Nanobody swaps against a DUF3006 domain-containing protein

A phenylalanine juts from a helix of the target, a DUF3006 domain-containing protein, and the starting nanobody gathers CDR1 and CDR2 side chains around its ring. All structures and outcomes here are computed rather than measured, so real binding may differ.

Target: MLPDGTYTAIVDRIEDGIATLEVDTEDGLSALDIETAELPAEAQTADVVLEITVTDSALADVTPEPEETADRASEAQRRFDRLSKRPPQDDDT

Starting nanobody: QVQLQESGGGLVQAGGSLRLSCAVSGISIRRYWMYWYRQAPGKQRELVAIINPEGITHYADSAKGRFTISRDNTKNTVYLQMDNLKPEDTAVYYCNAVRLIFDYWGQGTQVTVSS

Backbone model:
Amino acid sequence: MLPDGTYTAIVDRIEDGIATLEVDTEDGLSALDIETAELPAEAQTADVVLEITVTDSALADVTPEPEETADRASEAQRRFDRLSKRPPQDDDT
Amino acid sequence: QVQLQESGGGLVQAGGSLRLSCAVSGISIRRYWMYWYRQAPGKQRELVAIINPEGITHYADSAKGRFTISRDNTKNTVYLQMDNLKPEDTAVYYCNAVRLIFDYWGQGTQVTVSS
Repeated sequence: MLPDGTYTAIVDRIEDGIATLEVDTEDGLSALDIETAELPAEAQTADVVLEITVTDSALADVTPEPEETADRASEAQRRFDRLSKRPPQDDDT
Repeated sequence: QVQLQESGGGLVQAGGSLRLSCAVSGISIRRYWMYWYRQAPGKQRELVAIINPEGITHYADSAKGRFTISRDNTKNTVYLQMDNLKPEDTAVYYCNAVRLIFDYWGQGTQVTVSS
């Protein structure tokens, strides 16, 4: 049961009209199941970062965070790309 | 709740092989970027290998040609096969799982390569 407050979460999966959110809390990972229709259209897919507000153990508000989504995805990709690259070799010189 | 448990470390002679495992519970690794890092005494932790959710891999130069990262999403486990080990590979090896805001680490397993 989540206390009232604002949290960062992600859309973990959507199945049978139910979206499962994984919520980052001080006590660890929590899950929240909601109807998919409660999410904005752009958040009705996995791997979207959300800011959510919980009131009385229920979802009161949802805001997608597209910049955070992109920044987090880009960081993972940058680690990946950095390992794939050798130090620059000047093939043109 | 979420646990990454490394195993397979130990003492091995130079030229030998070890297979490390990272068994994960509390999450499904299917959509996670999985990493192996290592840290030798007195040195900074360094990235050794990556496998992305699609199964594509990359390696640090020090590991290329000798180490192979792999994942088995059915067993929720990631592996690091280490061949032709050298004394400079001696370190604590850590598994790391990342998905967007979530970033989880194991406690590490010691690998010691004697000459």

Numbering is sequential along each chain and follows no antibody scheme. The phenylalanine is target Phe80, flanked by Arg79 and Leu83, while the binder's CDR3 covers the strands around target Ile10. Every swap is in the binder, and each mutant is built on the running best and compared with it.

The first mutant has arginine in place of Ile56 and serine in place of Thr57, both in CDR2. Ile56 rests on target Phe80, while Thr57 has no lasting contact. In a word, the prediction is better, and this becomes the running best. Arg56 still lies against target Phe80 and Ser57 grazes it, which does little to explain the gain.

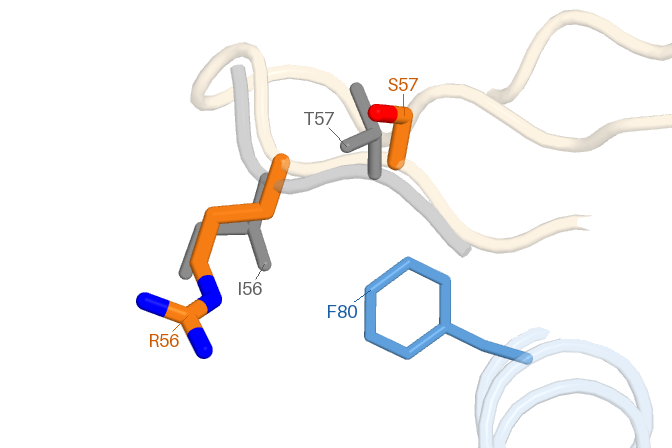
Arginine in place of Ile56 and serine in place of Thr57 beside target Phe80, with old side chains gray, new ones orange and target residues blue. Only one of the repeated predictions is pictured each time, with dashes for its possible hydrogen bonds; the text goes by what most predictions agree on, which may be fewer bonds.

In CDR3, arginine goes in place of Leu100 and methionine in place of Phe102. Leu100 sits among target Ile10, Asp47, Val49 and Arg72, and Phe102 covers target Ile10, Glu22, Val23, Asp24 and Leu29. The pair is predicted to impair binding severely. No reliable complex emerges, perhaps because a positive charge fits badly beside target Arg72.

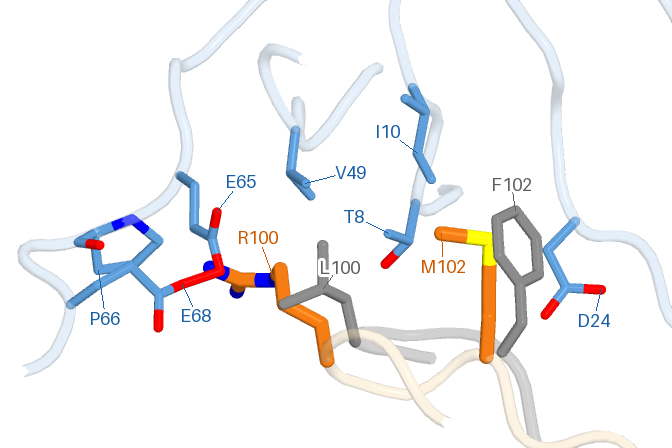
Arginine in place of Leu100 and methionine in place of Phe102, near target Ile10, Asp24 and Val49.

Next comes phenylalanine in place of both Leu100, in that same pocket, and Tyr104, which brushes target Leu29. These swaps render the modelled binder far less potent. Its placement is uncertain, and a ring may be too bulky for the pocket.

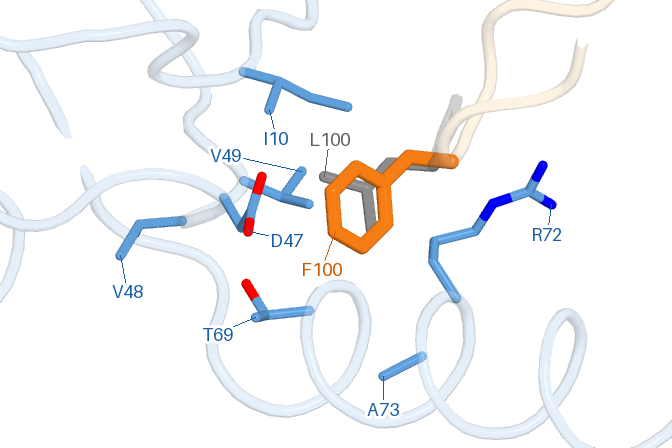
Phenylalanine in place of Leu100, among target Ile10, Asp47, Val49 and Arg72.

CDR1 takes isoleucine in place of Arg31, which skims target Asp12 and Ala46, and glycine in place of Trp33, which lies across target Ala76, Gln77 and Phe80. In short, the forecast is far worse. The binder finds no dependable position, plausibly because glycine offers the helix nothing like tryptophan's broad surface.

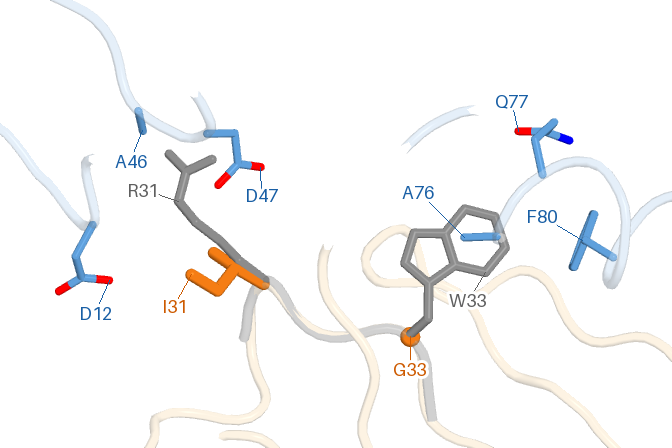
Glycine in place of Trp33 and isoleucine in place of Arg31, overlaid on the earlier pose near target Asp12, Ala76 and Phe80.

CDR2 takes glutamate in place of Ile50, which contacts target Arg79, Phe80 and Leu83, and leucine in place of His58, which contacts target Phe80, Leu83 and Ser84. This is expected to weaken binding. Both new residues reach target Phe80 but lose Leu83, and Glu50 makes no salt bridge with target Arg79. Reduced hydrophobic cover may outweigh a new hydrogen bond from binder Asn96 to that arginine.

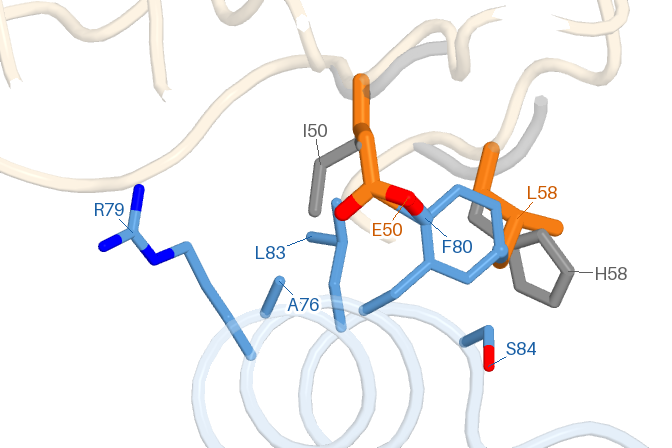
Glutamate in place of Ile50 and leucine in place of His58, facing target Arg79, Phe80 and Leu83.

Another mutant has valine in place of Asn52, a CDR2 neighbor of target Phe80, and histidine in place of Arg99. This CDR3 arginine leans on target Ile10, forms salt bridges with target Asp12 and Asp47, and hydrogen bonds to the former's backbone. The swaps leave predicted binding far weaker. The pose is unresolved, but a short, mostly neutral histidine seems ill suited to bridging those acids.

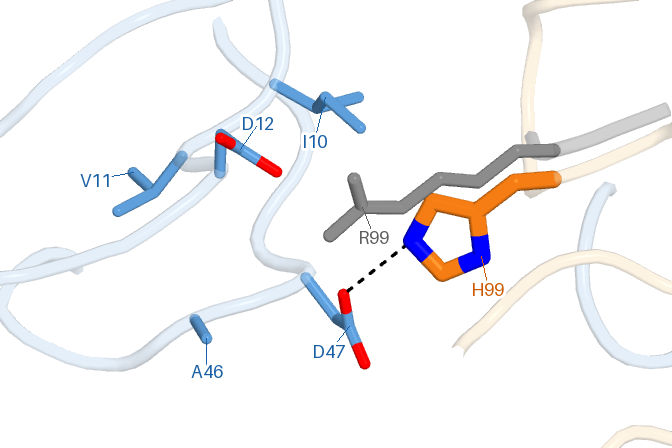
Histidine in place of Arg99, near target Ile10, Asp12 and Asp47.

Asparagine in place of Tyr35 changes a CDR1 residue that rests against target Arg79. The one-word summary of the prediction is better, and the swap joins the running best. Asn35 only grazes the arginine, which now meets binder Leu47 and loses its hydrogen bond to binder Tyr37. Binder Phe102 also loses target Val23. The smaller side chain may let the helix settle more comfortably against the framework.

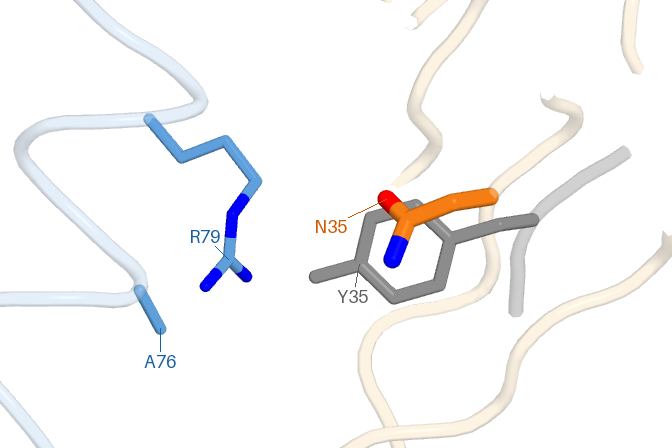
Asparagine in place of Tyr35, beside target Ala76 and Arg79.

Leucine in place of Tyr59, whose CDR2 backbone hydrogen bonds to that of target Ser84, comes with serine in place of Arg99, the partner of target Asp12 and Asp47. Together they are predicted to harm binding greatly. No trustworthy pose results, and serine's inability to form salt bridges is a likely contributor.

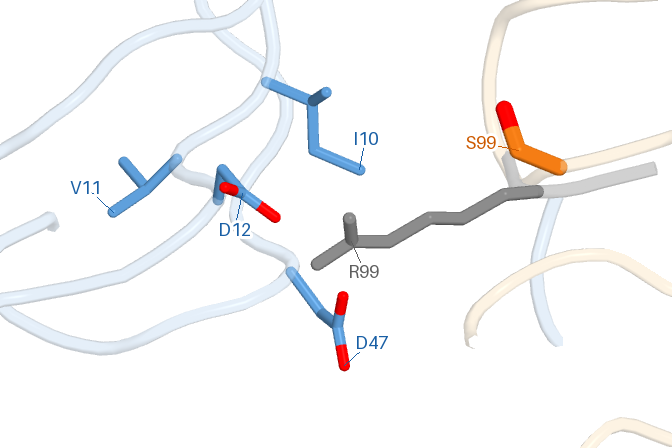
Serine in place of Arg99, near target Ile10, Asp12 and Asp47.

Phenylalanine goes in place of Met34, a CDR1 residue without stable target contact, and asparagine in place of His58, which touches target Phe80, Leu83, Ser84 and Lys85 and hydrogen bonds to the Phe80 backbone. This renders the modelled binder more potent, and both swaps enter the running best. Asn58 keeps those contacts except Lys85, and Phe34 stays off the target. Binder Arg99 gains a salt bridge to target Glu22, binder Phe102 regains target Val23, and binder Asn52 leaves target Phe80. The benefit may therefore come indirectly, through better seating of CDR3.

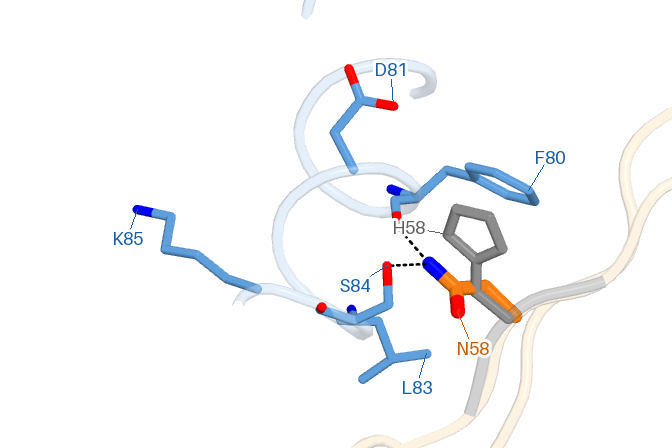
Asparagine in place of His58, beside target Phe80, Leu83, Ser84 and Lys85.

Phenylalanine in place of Arg31, at the fringe of target Asp12, Ala46 and Asp47, accompanies tyrosine in place of Ile101, a CDR3 residue covering target Thr8, Ala9, Ile10 and Val49. Put briefly, the prediction is much worse. Tyr101 meets target Thr8, Asp24 and Arg72, Phe31 stays peripheral, and the bridge to target Glu22 disappears. The tyrosine apparently cannot sit where isoleucine does.

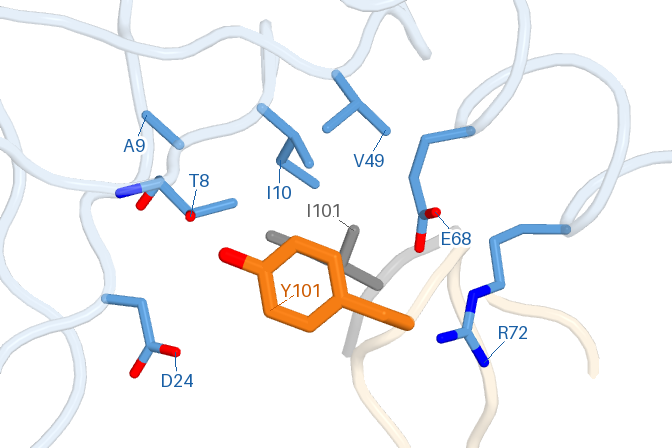
Tyrosine in place of Ile101, among target Thr8, Ile10, Asp24 and Arg72.

The next mutant has aspartate in place of Asn35, which skims target Arg79, and tryptophan in place of Asn58, which nestles against target Phe80, Leu83 and Ser84. Binding is expected to suffer badly. The complex is too uncertain to interpret, though tryptophan could crowd the helix.

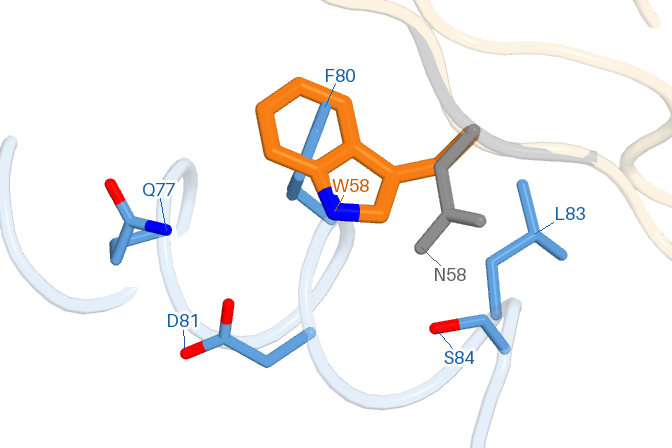
Tryptophan in place of Asn58, overlaid on the earlier pose by target Phe80, Leu83 and Ser84.

Tyrosine in place of Leu100 and leucine in place of Ile101 alter neighbors that share target Ile10 and Val49. They make the binder far less potent in the prediction. No convincing arrangement appears, suggesting that this surface is sensitive to size, branching or both.

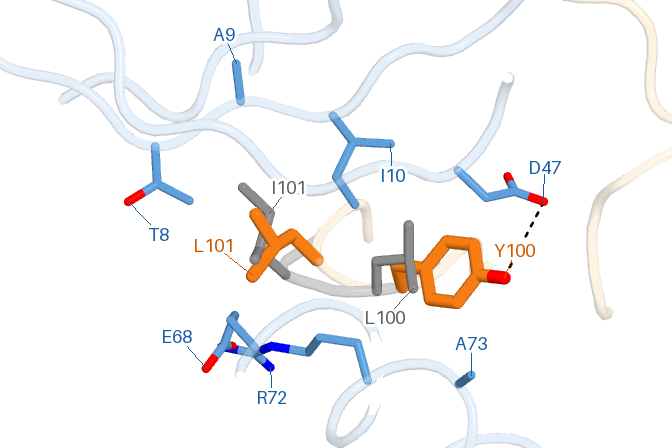
Tyrosine in place of Leu100 and leucine in place of Ile101, near target Thr8, Ile10 and Arg72.

Tryptophan goes in place of Asn35, lightly touching target Arg79, and phenylalanine in place of Ile101, on the strands at target Ile10 and Val49. The computed verdict is far worse. Trp35 reaches target Ala76 and Arg79, and Phe101 keeps isoleucine's partners while adding target Asp24. Target Arg79 trades binder Leu47 for a hydrogen bond with binder Tyr37, and binder Phe102 loses target Val23. These contacts do not explain so large a drop.

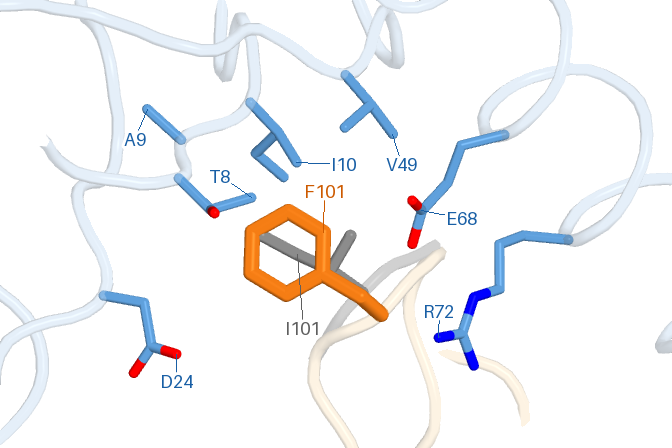
Phenylalanine in place of Ile101, among target Thr8, Ile10, Asp24 and Val49.

Proline in place of Ile101 is a lone swap over target Thr8, Ala9, Ile10 and Val49. It is predicted to damage binding heavily. The nanobody has no settled placement, probably because proline offers less hydrophobic reach and constrains the loop's backbone.

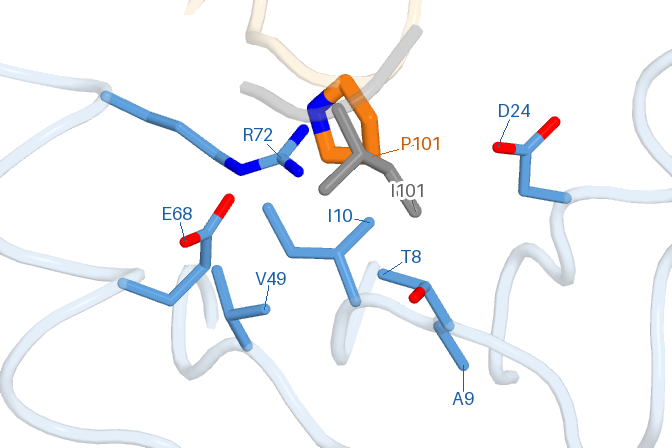
Proline in place of Ile101, near target Thr8, Ala9, Ile10 and Val49.

Asparagine in place of Ser57, which brushes target Phe80, comes with isoleucine in place of Phe102, which spans target Ile10, Glu22 through Asp24, and Leu29. This renders modelled binding weaker. Asn57 remains marginal, while Ile102 keeps only target Ile10 and Leu29, and the bridge to target Glu22 is lost. New contacts, including a salt bridge from binder Arg31 to target Asp47, apparently cannot make up for the ring.

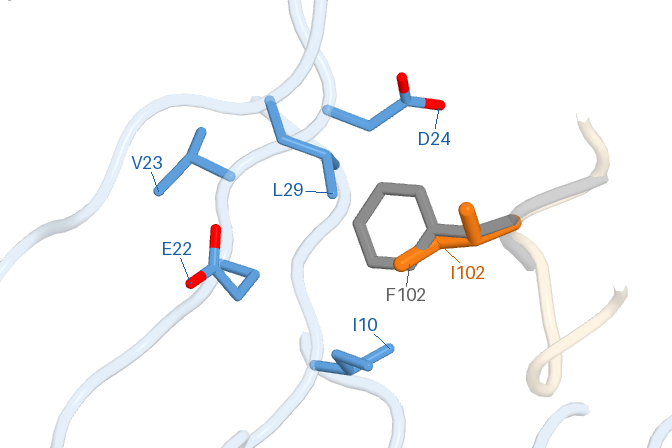
Isoleucine in place of Phe102, facing target Ile10, Glu22, Val23, Asp24 and Leu29.

Leucine goes in place of Arg31, at the edge of the acidic patch, and histidine in place of Arg99, which bridges target Asp12, Glu22 and Asp47. In sum, the prediction is much worse. Leu31 grazes target Asp47 and His99 touches and hydrogen bonds to it, but the salt bridges are gone, which likely accounts for much of the loss.

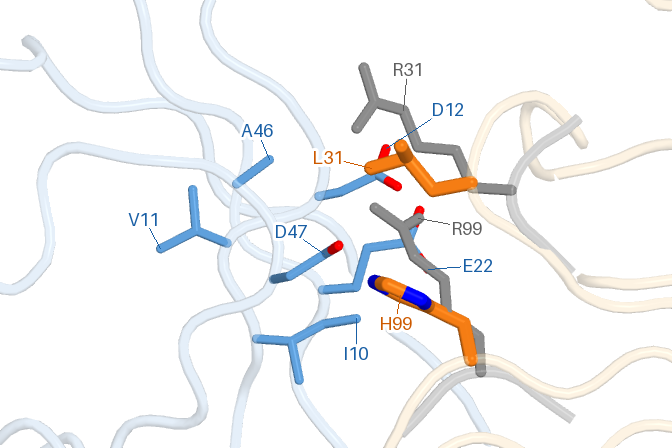
Histidine in place of Arg99 and leucine in place of Arg31, near target Asp12, Glu22 and Asp47.

Glycine in place of Tyr59, now just brushing target Leu83, accompanies glutamine in place of Leu100, in the pocket between target Ile10 and Arg72. The pair is expected to impair binding. Gln100 hydrogen bonds to the backbones of target Asp47, Thr69 and Ala73 but loses Ile10 and Arg72, and the bridge to target Glu22 breaks. Polar bonds seem a poor trade here, though glycine may also loosen CDR2.

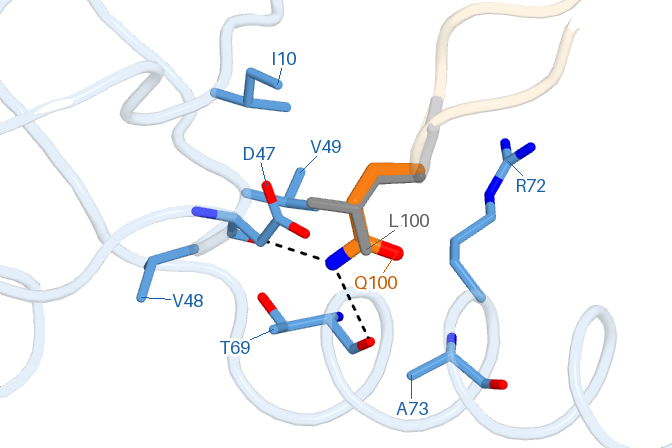
Glutamine in place of Leu100, among target Ile10, Asp47, Thr69 and Ala73.

Valine goes in place of Ile29, a CDR1 residue with no persistent target contact, and isoleucine in place of Leu100, against target Ile10, Asp47, Val49 and Arg72. The swaps lower the binder's predicted potency. Ile100 misses target Val49, and its CDR3 neighbors lose the bridge to target Glu22 and the contact with target Val23. Branching nearer the backbone may shift the loop.

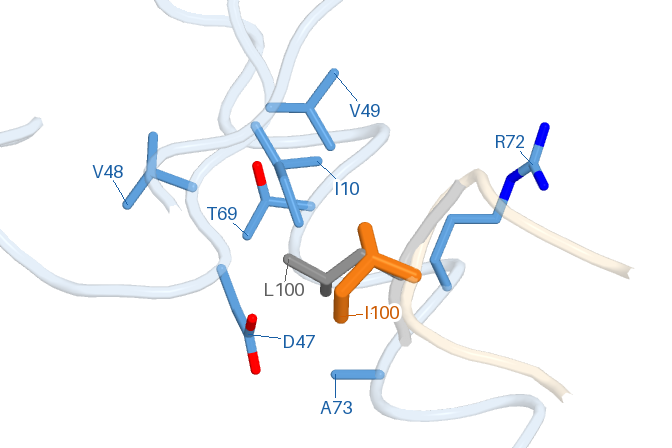
Isoleucine in place of Leu100, among target Ile10, Asp47, Val49 and Arg72.

Arginine in place of Trp33, which covers target Ala76, Gln77 and Phe80, comes with methionine in place of Leu100, in the pocket by target Val49. Summed up, the forecast is far worse. Met100 retains leucine's partners and adds target Thr69, though the bridge to target Glu22 goes. Arg33 hydrogen bonds to the backbone of target Ala76 but abandons Gln77 and Phe80 and sits near target Arg79, so lost packing and charge repulsion are plausible causes.

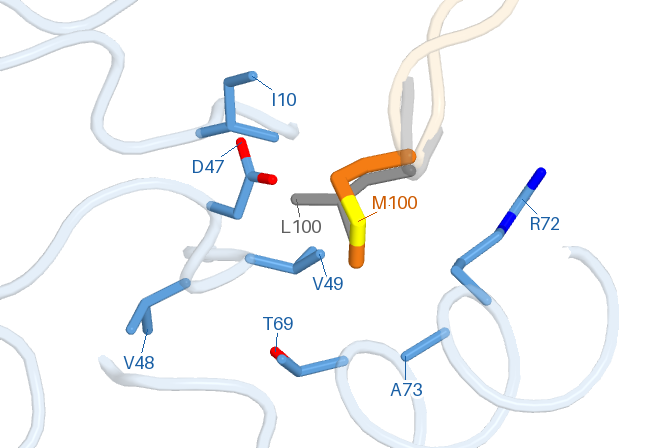
Methionine in place of Leu100, among target Ile10, Val49, Thr69 and Arg72.

The best design overall has phenylalanine in place of Met34, asparagine in place of Tyr35, arginine in place of Ile56, serine in place of Thr57 and asparagine in place of His58. It is predicted to be far better than the start, with a confidently modelled interface.

Final nanobody: QVQLQESGGGLVQAGGSLRLSCAVSGISIRRYWFNWYRQAPGKQRELVAIINPEGRSNYADSAKGRFTISRDNTKNTVYLQMDNLKPEDTAVYYCNAVRLIFDYWGQGTQVTVSS

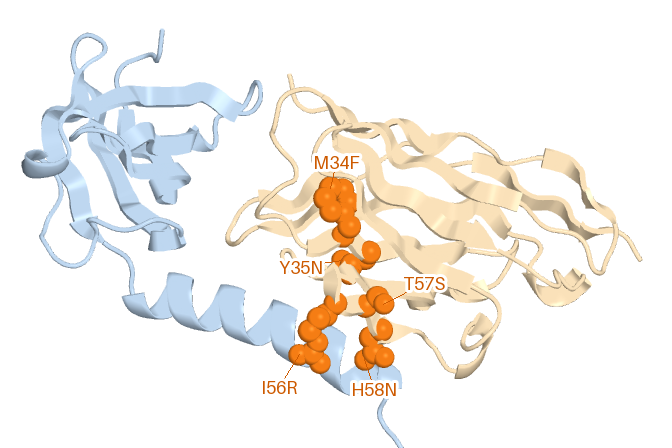
The final complex, with the target pale blue, the binder pale orange and side chains that differ from the start as orange spheres.

On the target's strands, the predictions favor keeping the original CDR3. Binder Arg99 supplies a long positive side chain for target Asp12, Glu22 and Asp47. Binder Leu100 and Ile101 fit aliphatic shapes against target Ile10 and Val49, and binder Phe102 spreads a ring toward target Val23 and Leu29. Every mutant altering this stretch fares worse, although only the proline swap is tested alone.

On the helix, the predictions favor hydrophobic cover from binder Trp33, Leu47 and Ile50 around target Arg79, Phe80 and Leu83, with a compact, neutral asparagine at binder position 35 and, less certainly, 58. Allowing for the paired swaps, they argue against rings at binder positions 100 and 101, charges at 33 and 50, and loss of the arginine at 99.